# Reshaping an antibody interface against Aliivibrio TraF

The starting design was an antibody Fv modelled against the conjugal transfer protein TraF from Aliivibrio, lying across its helices and a short loop. All structures and binding changes described here were predicted by a model, not measured.

Target, possibly a single domain: PEGPQGPEGPQGPEGPSGPDESAILDDMNDSLNDMASEISQGGLTPSEIDDMQAELDDMQTELDALPDSPEKAGVQEDIDELNNFLEDLES

Starting design: VH: EVQLVQSGAEVKKPGESLKISCKGSGYTLKYDISGWVRQMPGKGLEWMGDIGSLLGRITYSEKFKVQVTISADKSISTAYLQWSSLKASDTAMYYCARSTLDEEIYSYNYYDYWGQGTLVTVSS VL: DIVMTQTPLSLSVTPGQPASISCRSSQSVLNSKGINFLHWYLQKPGQSPQLLIYKASNRFSGVPDRFSGSGSGTDFTLKISRVEAEDVGVYYCSQNVQGTTTFGQGTKVEIK

Here is the predicted structure of the unmutated complex.
Amino acid sequence: PEGPQGPEGPQGPEGPSGPDESAILDDMNDSLNDMASEISQGGLTPSEIDDMQAELDDMQTELDALPDSPEKAGVQEDIDELNNFLEDLES
Amino acid sequence: EVQLVQSGAEVKKPGESLKISCKGSGYTLKYDISGWVRQMPGKGLEWMGDIGSLLGRITYSEKFKVQVTISADKSISTAYLQWSSLKASDTAMYYCARSTLDEEIYSYNYYDYWGQGTLVTVSS
Amino acid sequence: DIVMTQTPLSLSVTPGQPASISCRSSQSVLNSKGINFLHWYLQKPGQSPQLLIYKASNRFSGVPDRFSGSGSGTDFTLKISRVEAEDVGVYYCSQNVQGTTTFGQGTKVEIK
């Protein structure tokens, strides 16, 4: 990994993502947007909700391995928002 | 009950900017989709685009994607339609519409609520 | 873009008689789950559009049962079993099967 990002610090400012991390984060953004599009069309089955939650869990694991960046923080917000939505549907 | 209230009528000159709004009220609009529809005088409905409150995803009609900007402020349940430089051909009625989630069947009732419209007149 | 074509573009109906409006799409609006993303709206004179039928055949809340929708894929029909004076206006079909929306040209319904 070539990114200039160090280990995540609790308070410091974050630099931009490196090229490899940016590509991974772009792929995650594409997946999140696809999921939001599927949700917007409706007709979700319980099985599809479970699949989406599993996909978000996998994405969370991959995201946690990336250095801190503004792009990572944005993906984290989107994952959290989709998880909250899917949990609301199961209530 | 869900209500959509749009900002008031506008009289503008070519080249001026404009941002019109559509505020939702009633009960929680947590997962709505807000769309904009143009109706030129005497003409039919033209979809311009929409924005989903979930992830703020914006989808534009190809015809309008370089002409307008769609945005929203989820904290006040308000969607916006914006021009940087109006043309006389932008004279039209502009409707906002919302698609809300029917949580009993996990399905959206596409554009189940509509605002009252905002008349935009652009003339020299 | 999926082009939505309505016929007729204008319809003059005697009160109490049925009316039928056709909507044809240039591509299927049926998604992989078997849902038709085809909707019908009415715009009464001087008013905003209002939803009548969603997903081909489901009446929206408060819509009288004299309105019904049918069809699948590319051919859809809105029927009004007994036209009343309050039904006048312009009827539009629309689709959003792939996330972008297009409207038909509209069908103006008048009482004669």

Numbering runs sequentially along each chain. Heavy-chain Y31, L54, L55 and L101 covered a hydrophobic patch including target I39, L82 and F85, while heavy-chain K30 and K74 paired with target D88 and E81. Heavy-chain Y106 and the light chain met the target between Q41 and E48. Each mutant was built on the best design so far, called the template.

## 1. Heavy-chain 54, 106 and 112, light-chain 37

The heavy-chain replacements were L to I at position 54, Y to A at 106 and D to P at 112, joined by light-chain F to L at 37. L54 had rested on the hydrophobic patch, Y106 on target L44 and L89, and F37 on target Q41; D112 had no lasting contact.

Predicted affinity fell. The complex could not be modelled reliably, leaving the cause open.

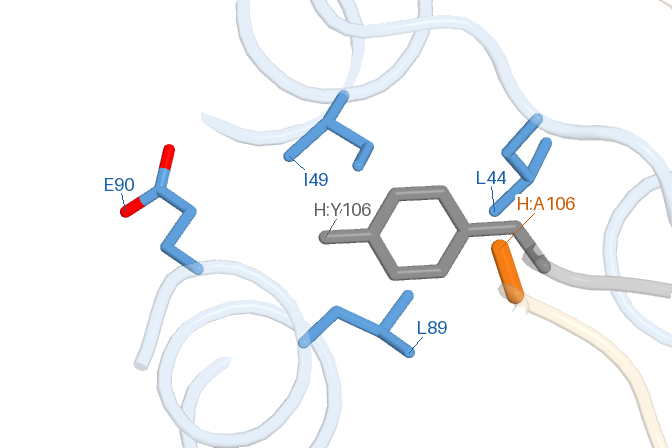
Heavy-chain Y to A at 106 near target L44, I49, L89 and E90, with the old side chain gray, the new one orange and target residues blue. Throughout, dashed lines are the polar contacts of just the one model drawn; the discussion ignores those that don't recur across predictions.

## 2. Heavy-chain 106

Heavy-chain Y to A at position 106 was tried alone. Besides touching target L44 and L89, tyrosine had shared a backbone hydrogen bond with target G43.

The replacement was predicted to be neutral and was not kept. Alanine lost L44 but retained L89 and the backbone bond, suggesting that the ring was dispensable.

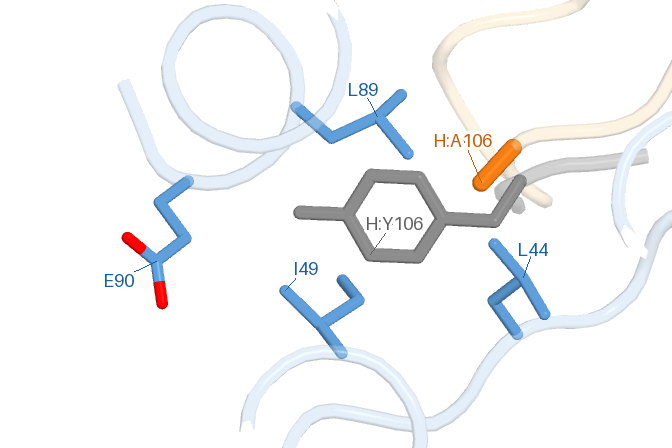
Heavy-chain Y to A at 106 beside target L44, I49, L89 and E90.

## 3. Heavy-chain 30, 33 and 104, light-chain 37

This mutant combined heavy-chain K to T at position 30, I to A at 33 and E to D at 104 with light-chain F to Y at 37. K30 had paired with target D88, I33 had grazed target S40, and F37 had touched target Q41; E104 lacked a regular partner.

The set was computed to be unfavorable, with no dependable placement. Losing the salt bridge may have contributed, but that replacement was not isolated.

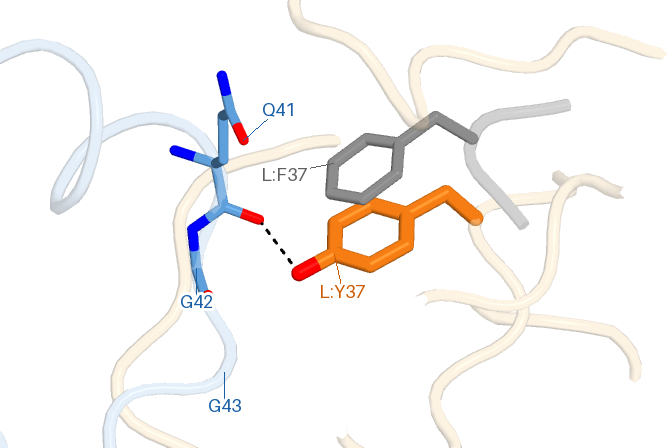
Light-chain F to Y at 37 near target Q41, G42 and G43.

## 4. Light-chain 37

Light-chain F to Q at position 37 removed the ring lying against target Q41.

Predicted affinity held level, and the template stayed. Glutamine only brushed Q41, so that packing probably contributed little.

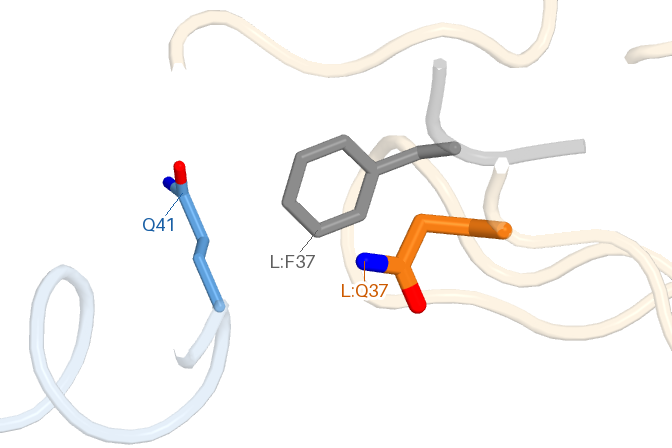
Light-chain F to Q at 37 beside target Q41.

## 5. Heavy-chain 107

Heavy-chain S to Y at position 107 enlarged a residue that had just reached target G42.

The change was computed to be neutral and was dropped. Tyrosine lay against target G42 and G43, and heavy-chain R57 gained target A36. A glycine loop may offer a ring too little surface to bury.

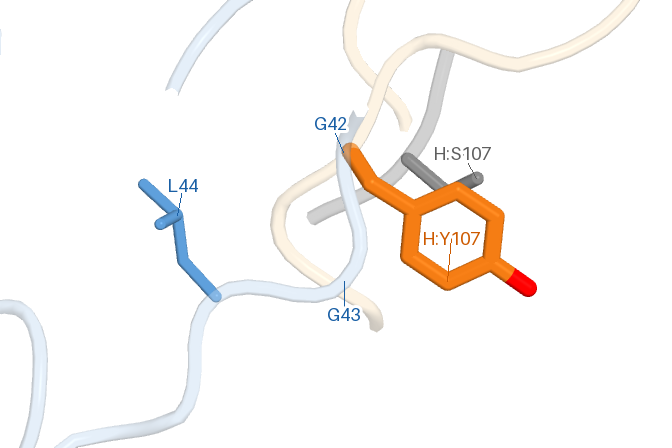
Heavy-chain S to Y at 107 near target G42, G43 and L44.

## 6. Heavy-chain 31, 54 and 106, light-chain 37

Heavy-chain Y to L at position 31, L to I at 54 and Y to E at 106 accompanied light-chain F to H at 37. Y31 had touched target F85 and hydrogen-bonded to target D88. The others had met the target's hydrophobic patch, loop and Q41, respectively.

Predicted affinity fell sharply, and no trustworthy arrangement emerged. Removing a hydrogen-bond donor and adding negative charge against an acidic target were both plausible costs.

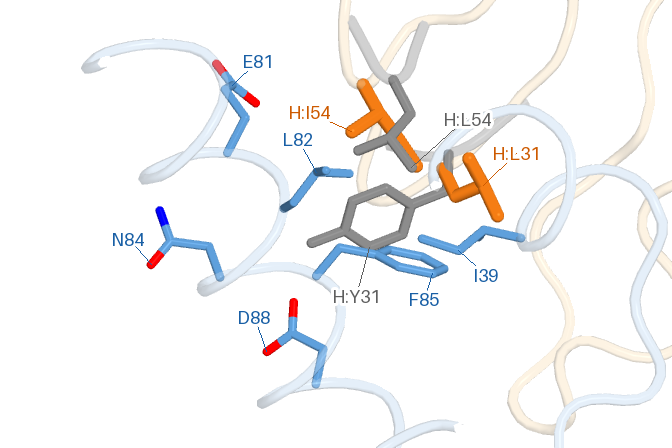
Heavy-chain L to I at 54 and Y to L at 31 around target I39, L82, F85 and D88.

## 7. Heavy-chain 52

Heavy-chain G to F at position 52 added a side chain where there had been no stable contact.

The replacement was predicted to be beneficial, and this mutant became the template. The ring settled against target A36, I39 and S40, although heavy-chain Y31 stopped packing against target D88. Small alanine and serine side chains probably left room on the helix that phenylalanine could fill.

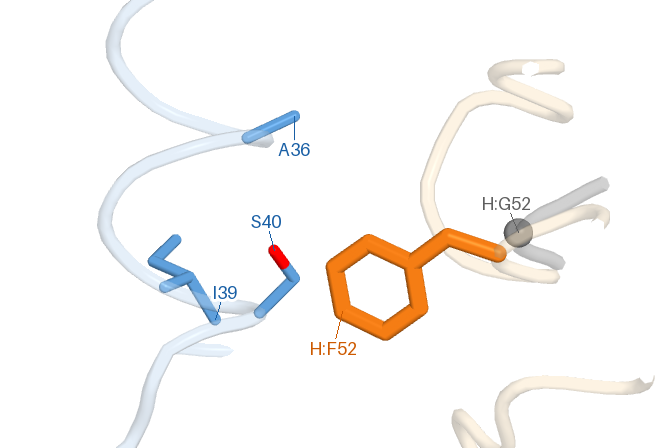
Heavy-chain G to F at 52 beside target A36, I39 and S40.

## 8. Heavy-chain 52, 55 and 105, light-chain 33

Next came heavy-chain F to W at position 52, L to Y at 55 and I to H at 105, plus light-chain K to N at 33. F52 had covered target A36, I39 and S40, and L55 had nestled by target L32 and L82. I105 had skimmed target G43, while K33 had bonded to that backbone and paired with target E48.

The combination was computed to be strongly unfavorable. No reliable structure resulted, so crowding by larger rings and the lost salt bridge remained only candidate causes.

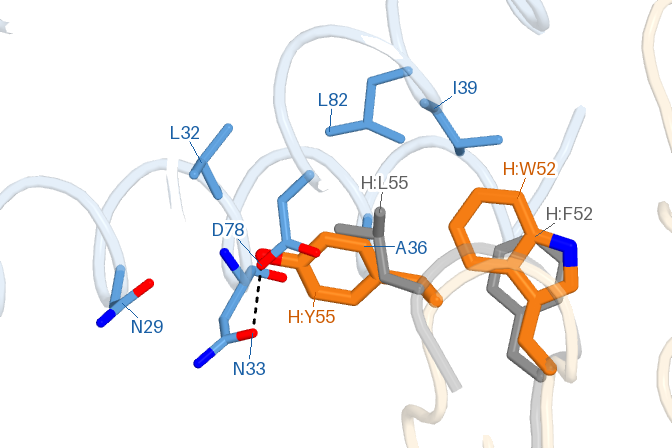
Heavy-chain L to Y at 55 and F to W at 52 near target L32, A36, I39, D78 and L82.

## 9. Light-chain 97

Light-chain V to D at position 97 altered a residue in marginal contact with target Q41.

Predicted affinity was essentially unchanged, so valine stayed. Heavy-chain Y31 regained packing against target D88, but the aspartate found no consistent partner, as might be expected at the interface's edge.

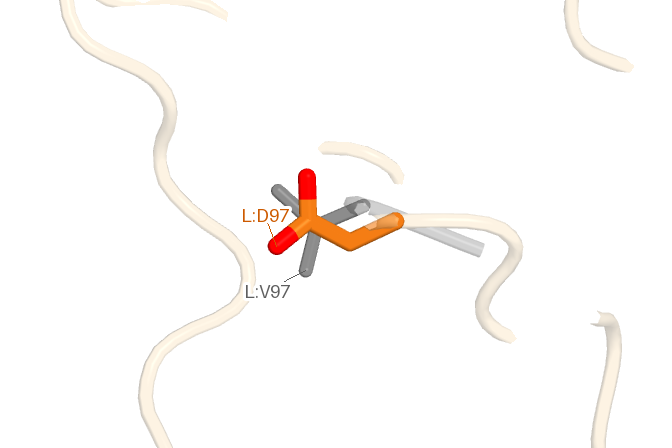
Light-chain V to D at 97, with no target residue close enough to draw.

## 10. Heavy-chain 55

Heavy-chain L to Y at position 55 was now made alone. Leucine had contacted target L32, A36, D78, E81 and L82, with its backbone hydrogen-bonded to E81.

This was predicted to be highly deleterious, and the Fv could not be placed with confidence. The space between the helices was probably too tight for tyrosine. This replacement could have sufficed to sink mutant 8.

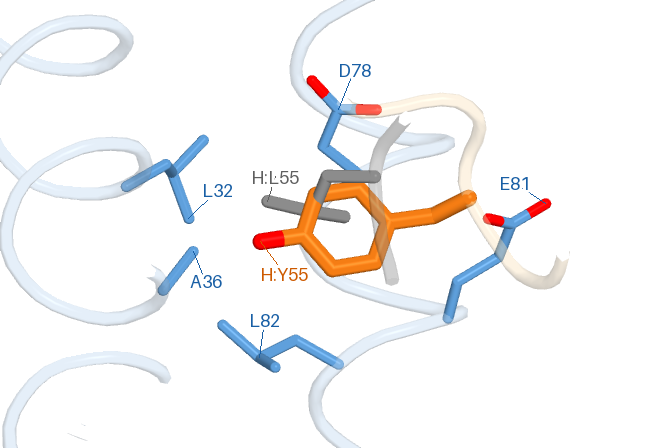
Heavy-chain L to Y at 55 among target L32, A36, D78, E81 and L82.

## 11. Heavy-chain 106 and 110, light-chain 37 and 99

Heavy-chain Y to K at position 106 and Y to W at 110 were combined with light-chain F to Y at 37 and G to D at 99. Y106 had engaged target G43 and L89, and F37 target Q41; the other two had no persistent contact.

Predicted affinity rose, and all four entered the template. Heavy-chain K106 touched target L44 and hydrogen-bonded to the target L89 backbone, while heavy-chain W110 grazed target S40. Light-chain Y37 kept its packing and bonded to the target Q41 backbone, and light-chain D99 bonded to target S37. Heavy-chain Y31 and Y108 also reached target E81 and I39, respectively. The new hydrogen bonds plausibly helped, but no single replacement could be credited.

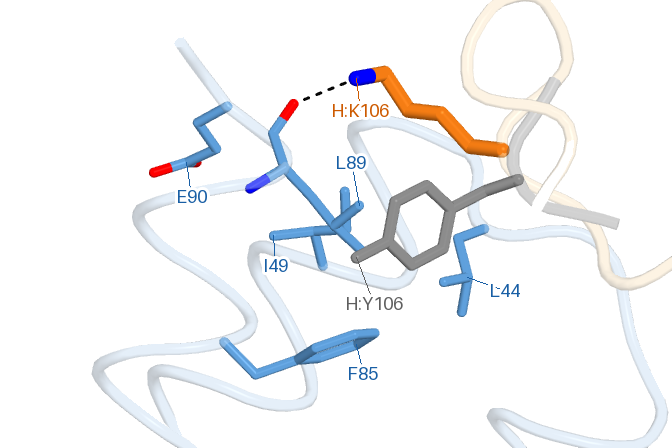
Heavy-chain Y to K at 106 near target L44, I49, F85 and L89.

## 12. Heavy-chain 112

Heavy-chain D to N at position 112 removed a charge from a residue with no sustained target contact.

The computed effect was neutral, and the template stood. Heavy-chain K106 picked up packing against target L89, but asparagine stayed off the interface, probably too distant to matter.

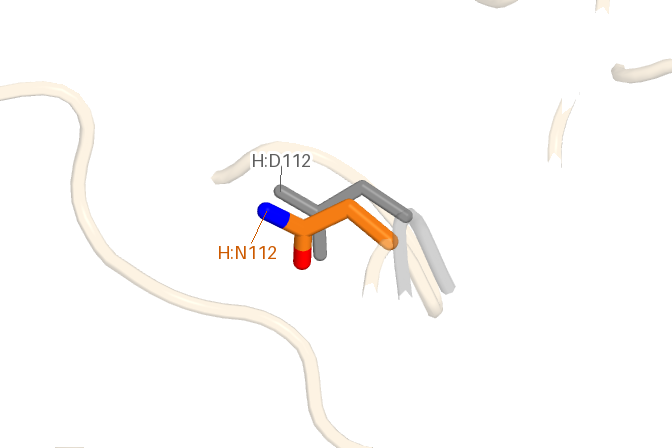
Heavy-chain D to N at 112, with no target residue in drawing range.

## 13. Heavy-chain 54

Heavy-chain L to W at position 54 enlarged the residue touching target I39, E81, L82 and F85.

The replacement was computed to be favorable and was carried forward. Tryptophan kept all those partners except I39, and its broad ring may have covered the helix better. Its heavy-chain neighbors shifted too, which may have contributed: Y31 traded target E81 for packing and a hydrogen bond with target D88, R57 bonded to the target N29 backbone, and L55 lost packing against target L32 and E81.

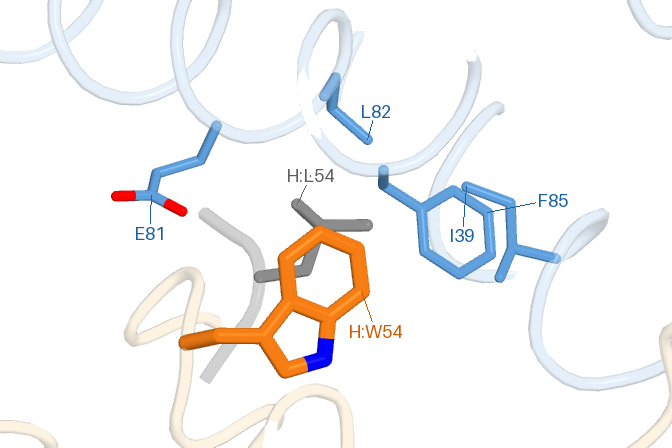
Heavy-chain L to W at 54 near target I39, E81, L82 and F85, with the old binder laid onto the new pose.

## 14. Heavy-chain 31

Heavy-chain Y to L at position 31 replaced the ring that lay against target F85 and D88 and hydrogen-bonded to the latter.

Predicted affinity fell steeply. Leucine retained only F85, and heavy-chain K106 lost target I49. The site appeared to need both a hydrophobic face and a donor that could reach the aspartate.

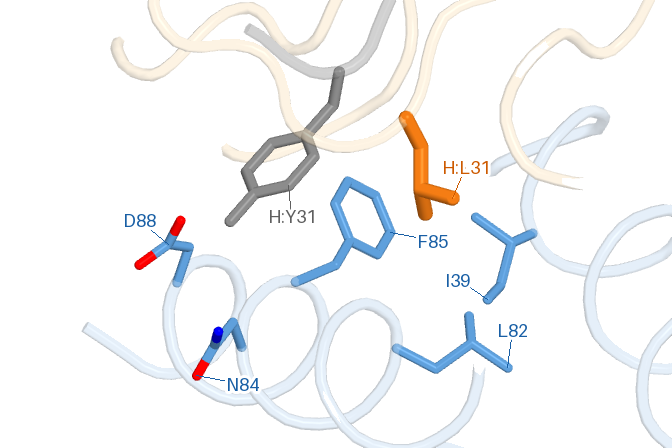
Heavy-chain Y to L at 31 near target N84, F85 and D88.

## 15. Heavy-chain 52, 54 and 106, light-chain 99

Heavy-chain F to M at position 52, W to R at 54 and K to Y at 106 came with light-chain D to T at 99. F52 had covered target A36 and S40; W54 target E81, L82 and F85; and K106 target G43, I49 and L89. D99 had bonded to target S37.

The mutant was predicted to be severely deleterious. Methionine kept only S40, arginine formed a salt bridge with E81 but gave up the packing, tyrosine lost I49, and threonine scarcely reached S37. Heavy-chain L55 also lost target D78. The new charge pair apparently could not offset these combined losses.

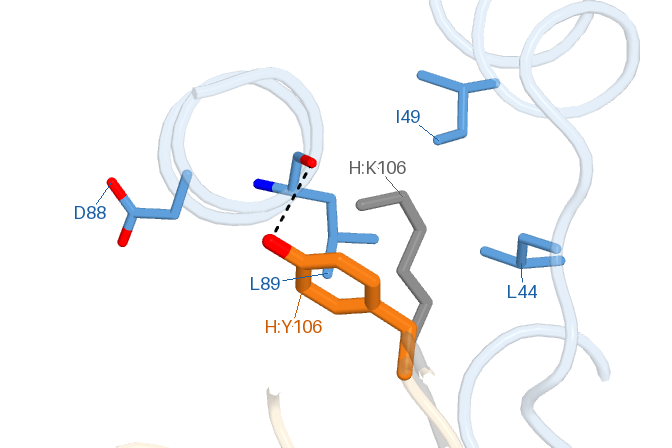
Heavy-chain K to Y at 106 beside target L44, I49, D88 and L89.

## 16. Heavy-chain 33, 52 and 54, light-chain 31

The replacements were heavy-chain I to S at position 33, F to N at 52 and W to K at 54, with light-chain N to L at 31. I33 and F52 had pressed against target S40, W54 had covered the hydrophobic patch, and N31 had brushed target Q41.

A large fall in predicted affinity followed, with no credible docking geometry. Turning several hydrophobic contacts polar was a likely, though unconfirmed, cause.

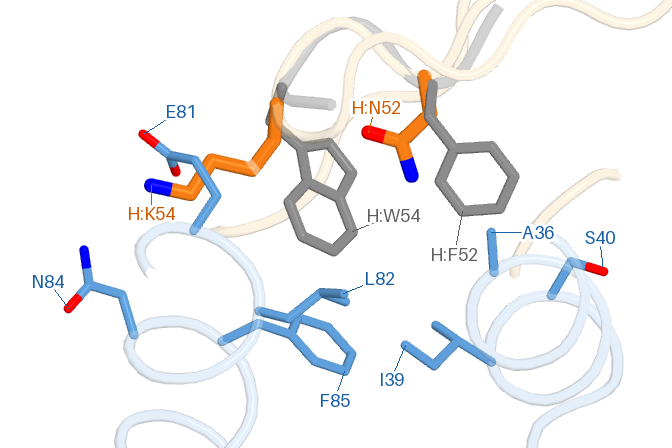
Heavy-chain W to K at 54 and F to N at 52 near target A36, S40, E81 and F85, with the mutant laid onto the earlier design's pose.

## 17. Heavy-chain 31, 52, 54 and 106

The heavy chain received Y to W at position 31, F to I at 52, W to L at 54 and K to V at 106. Their target partners had included F85 and D88 for Y31, A36 and S40 for F52, L82 for W54, and I49 and L89 for K106.

The set was computed to be unfavorable and was discarded. W31 kept the D88 hydrogen bond, L54 recovered target I39, and heavy-chain L55 regained target L32 and E81. However, I52 merely grazed S40, and V106 lost I49 and the L89 hydrogen bond. Heavy-chain I33 also lost its packing, and heavy-chain R57 its bonds to target N29. These losses presumably outweighed the gains.

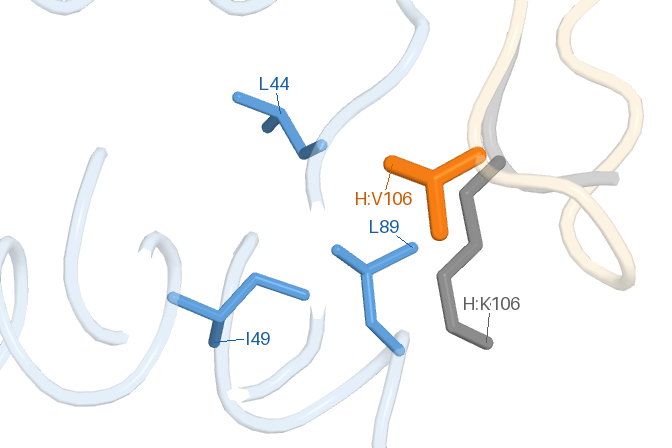
Heavy-chain K to V at 106 near target L44, I49 and L89.

## The best design and what the predictions favored

Mutant 13 was best overall, with predicted affinity far above the start and a confidently modelled interface. It carried heavy-chain F52, W54, K106 and W110, and light-chain Y37 and D99.

Final design: VH: EVQLVQSGAEVKKPGESLKISCKGSGYTLKYDISGWVRQMPGKGLEWMGDIFSWLGRITYSEKFKVQVTISADKSISTAYLQWSSLKASDTAMYYCARSTLDEEIKSYNWYDYWGQGTLVTVSS VL: DIVMTQTPLSLSVTPGQPASISCRSSQSVLNSKGINYLHWYLQKPGQSPQLLIYKASNRFSGVPDRFSGSGSGTDFTLKISRVEAEDVGVYYCSQNVQDTTTFGQGTKVEIK

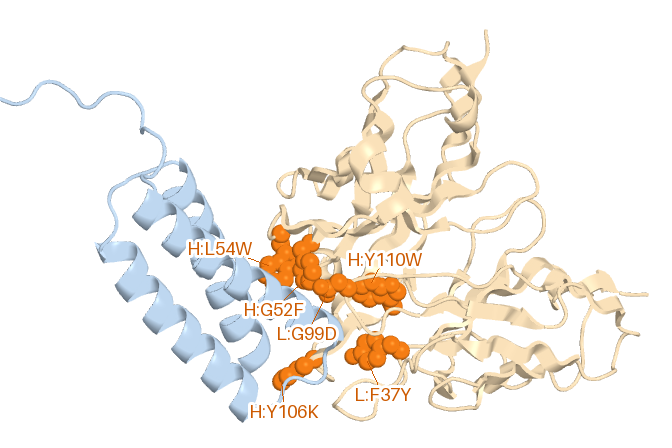
The whole final complex, with the target pale blue, the binder pale orange and side chains that differ from the start as orange spheres.

The predictions favored a hydrophobic heavy-chain core: phenylalanine at 52 over target A36 and S40, tryptophan at 54 over target L82 and F85, leucine at 55, and tyrosine at 31 spanning target F85 and D88. Around it, they favored a group that included hydrogen-bonding side chains at heavy-chain 106 and light-chain 37 and 99. Lysines at heavy-chain 30 and 74 and light-chain 33 matched target acids, though none was tested alone.

The clearest things to avoid were tyrosine at heavy-chain 55 and leucine at heavy-chain 31. Combinations that removed the rings at both heavy-chain 52 and 54 also lowered predicted affinity, while single replacements along the target loop or away from the interface made little difference.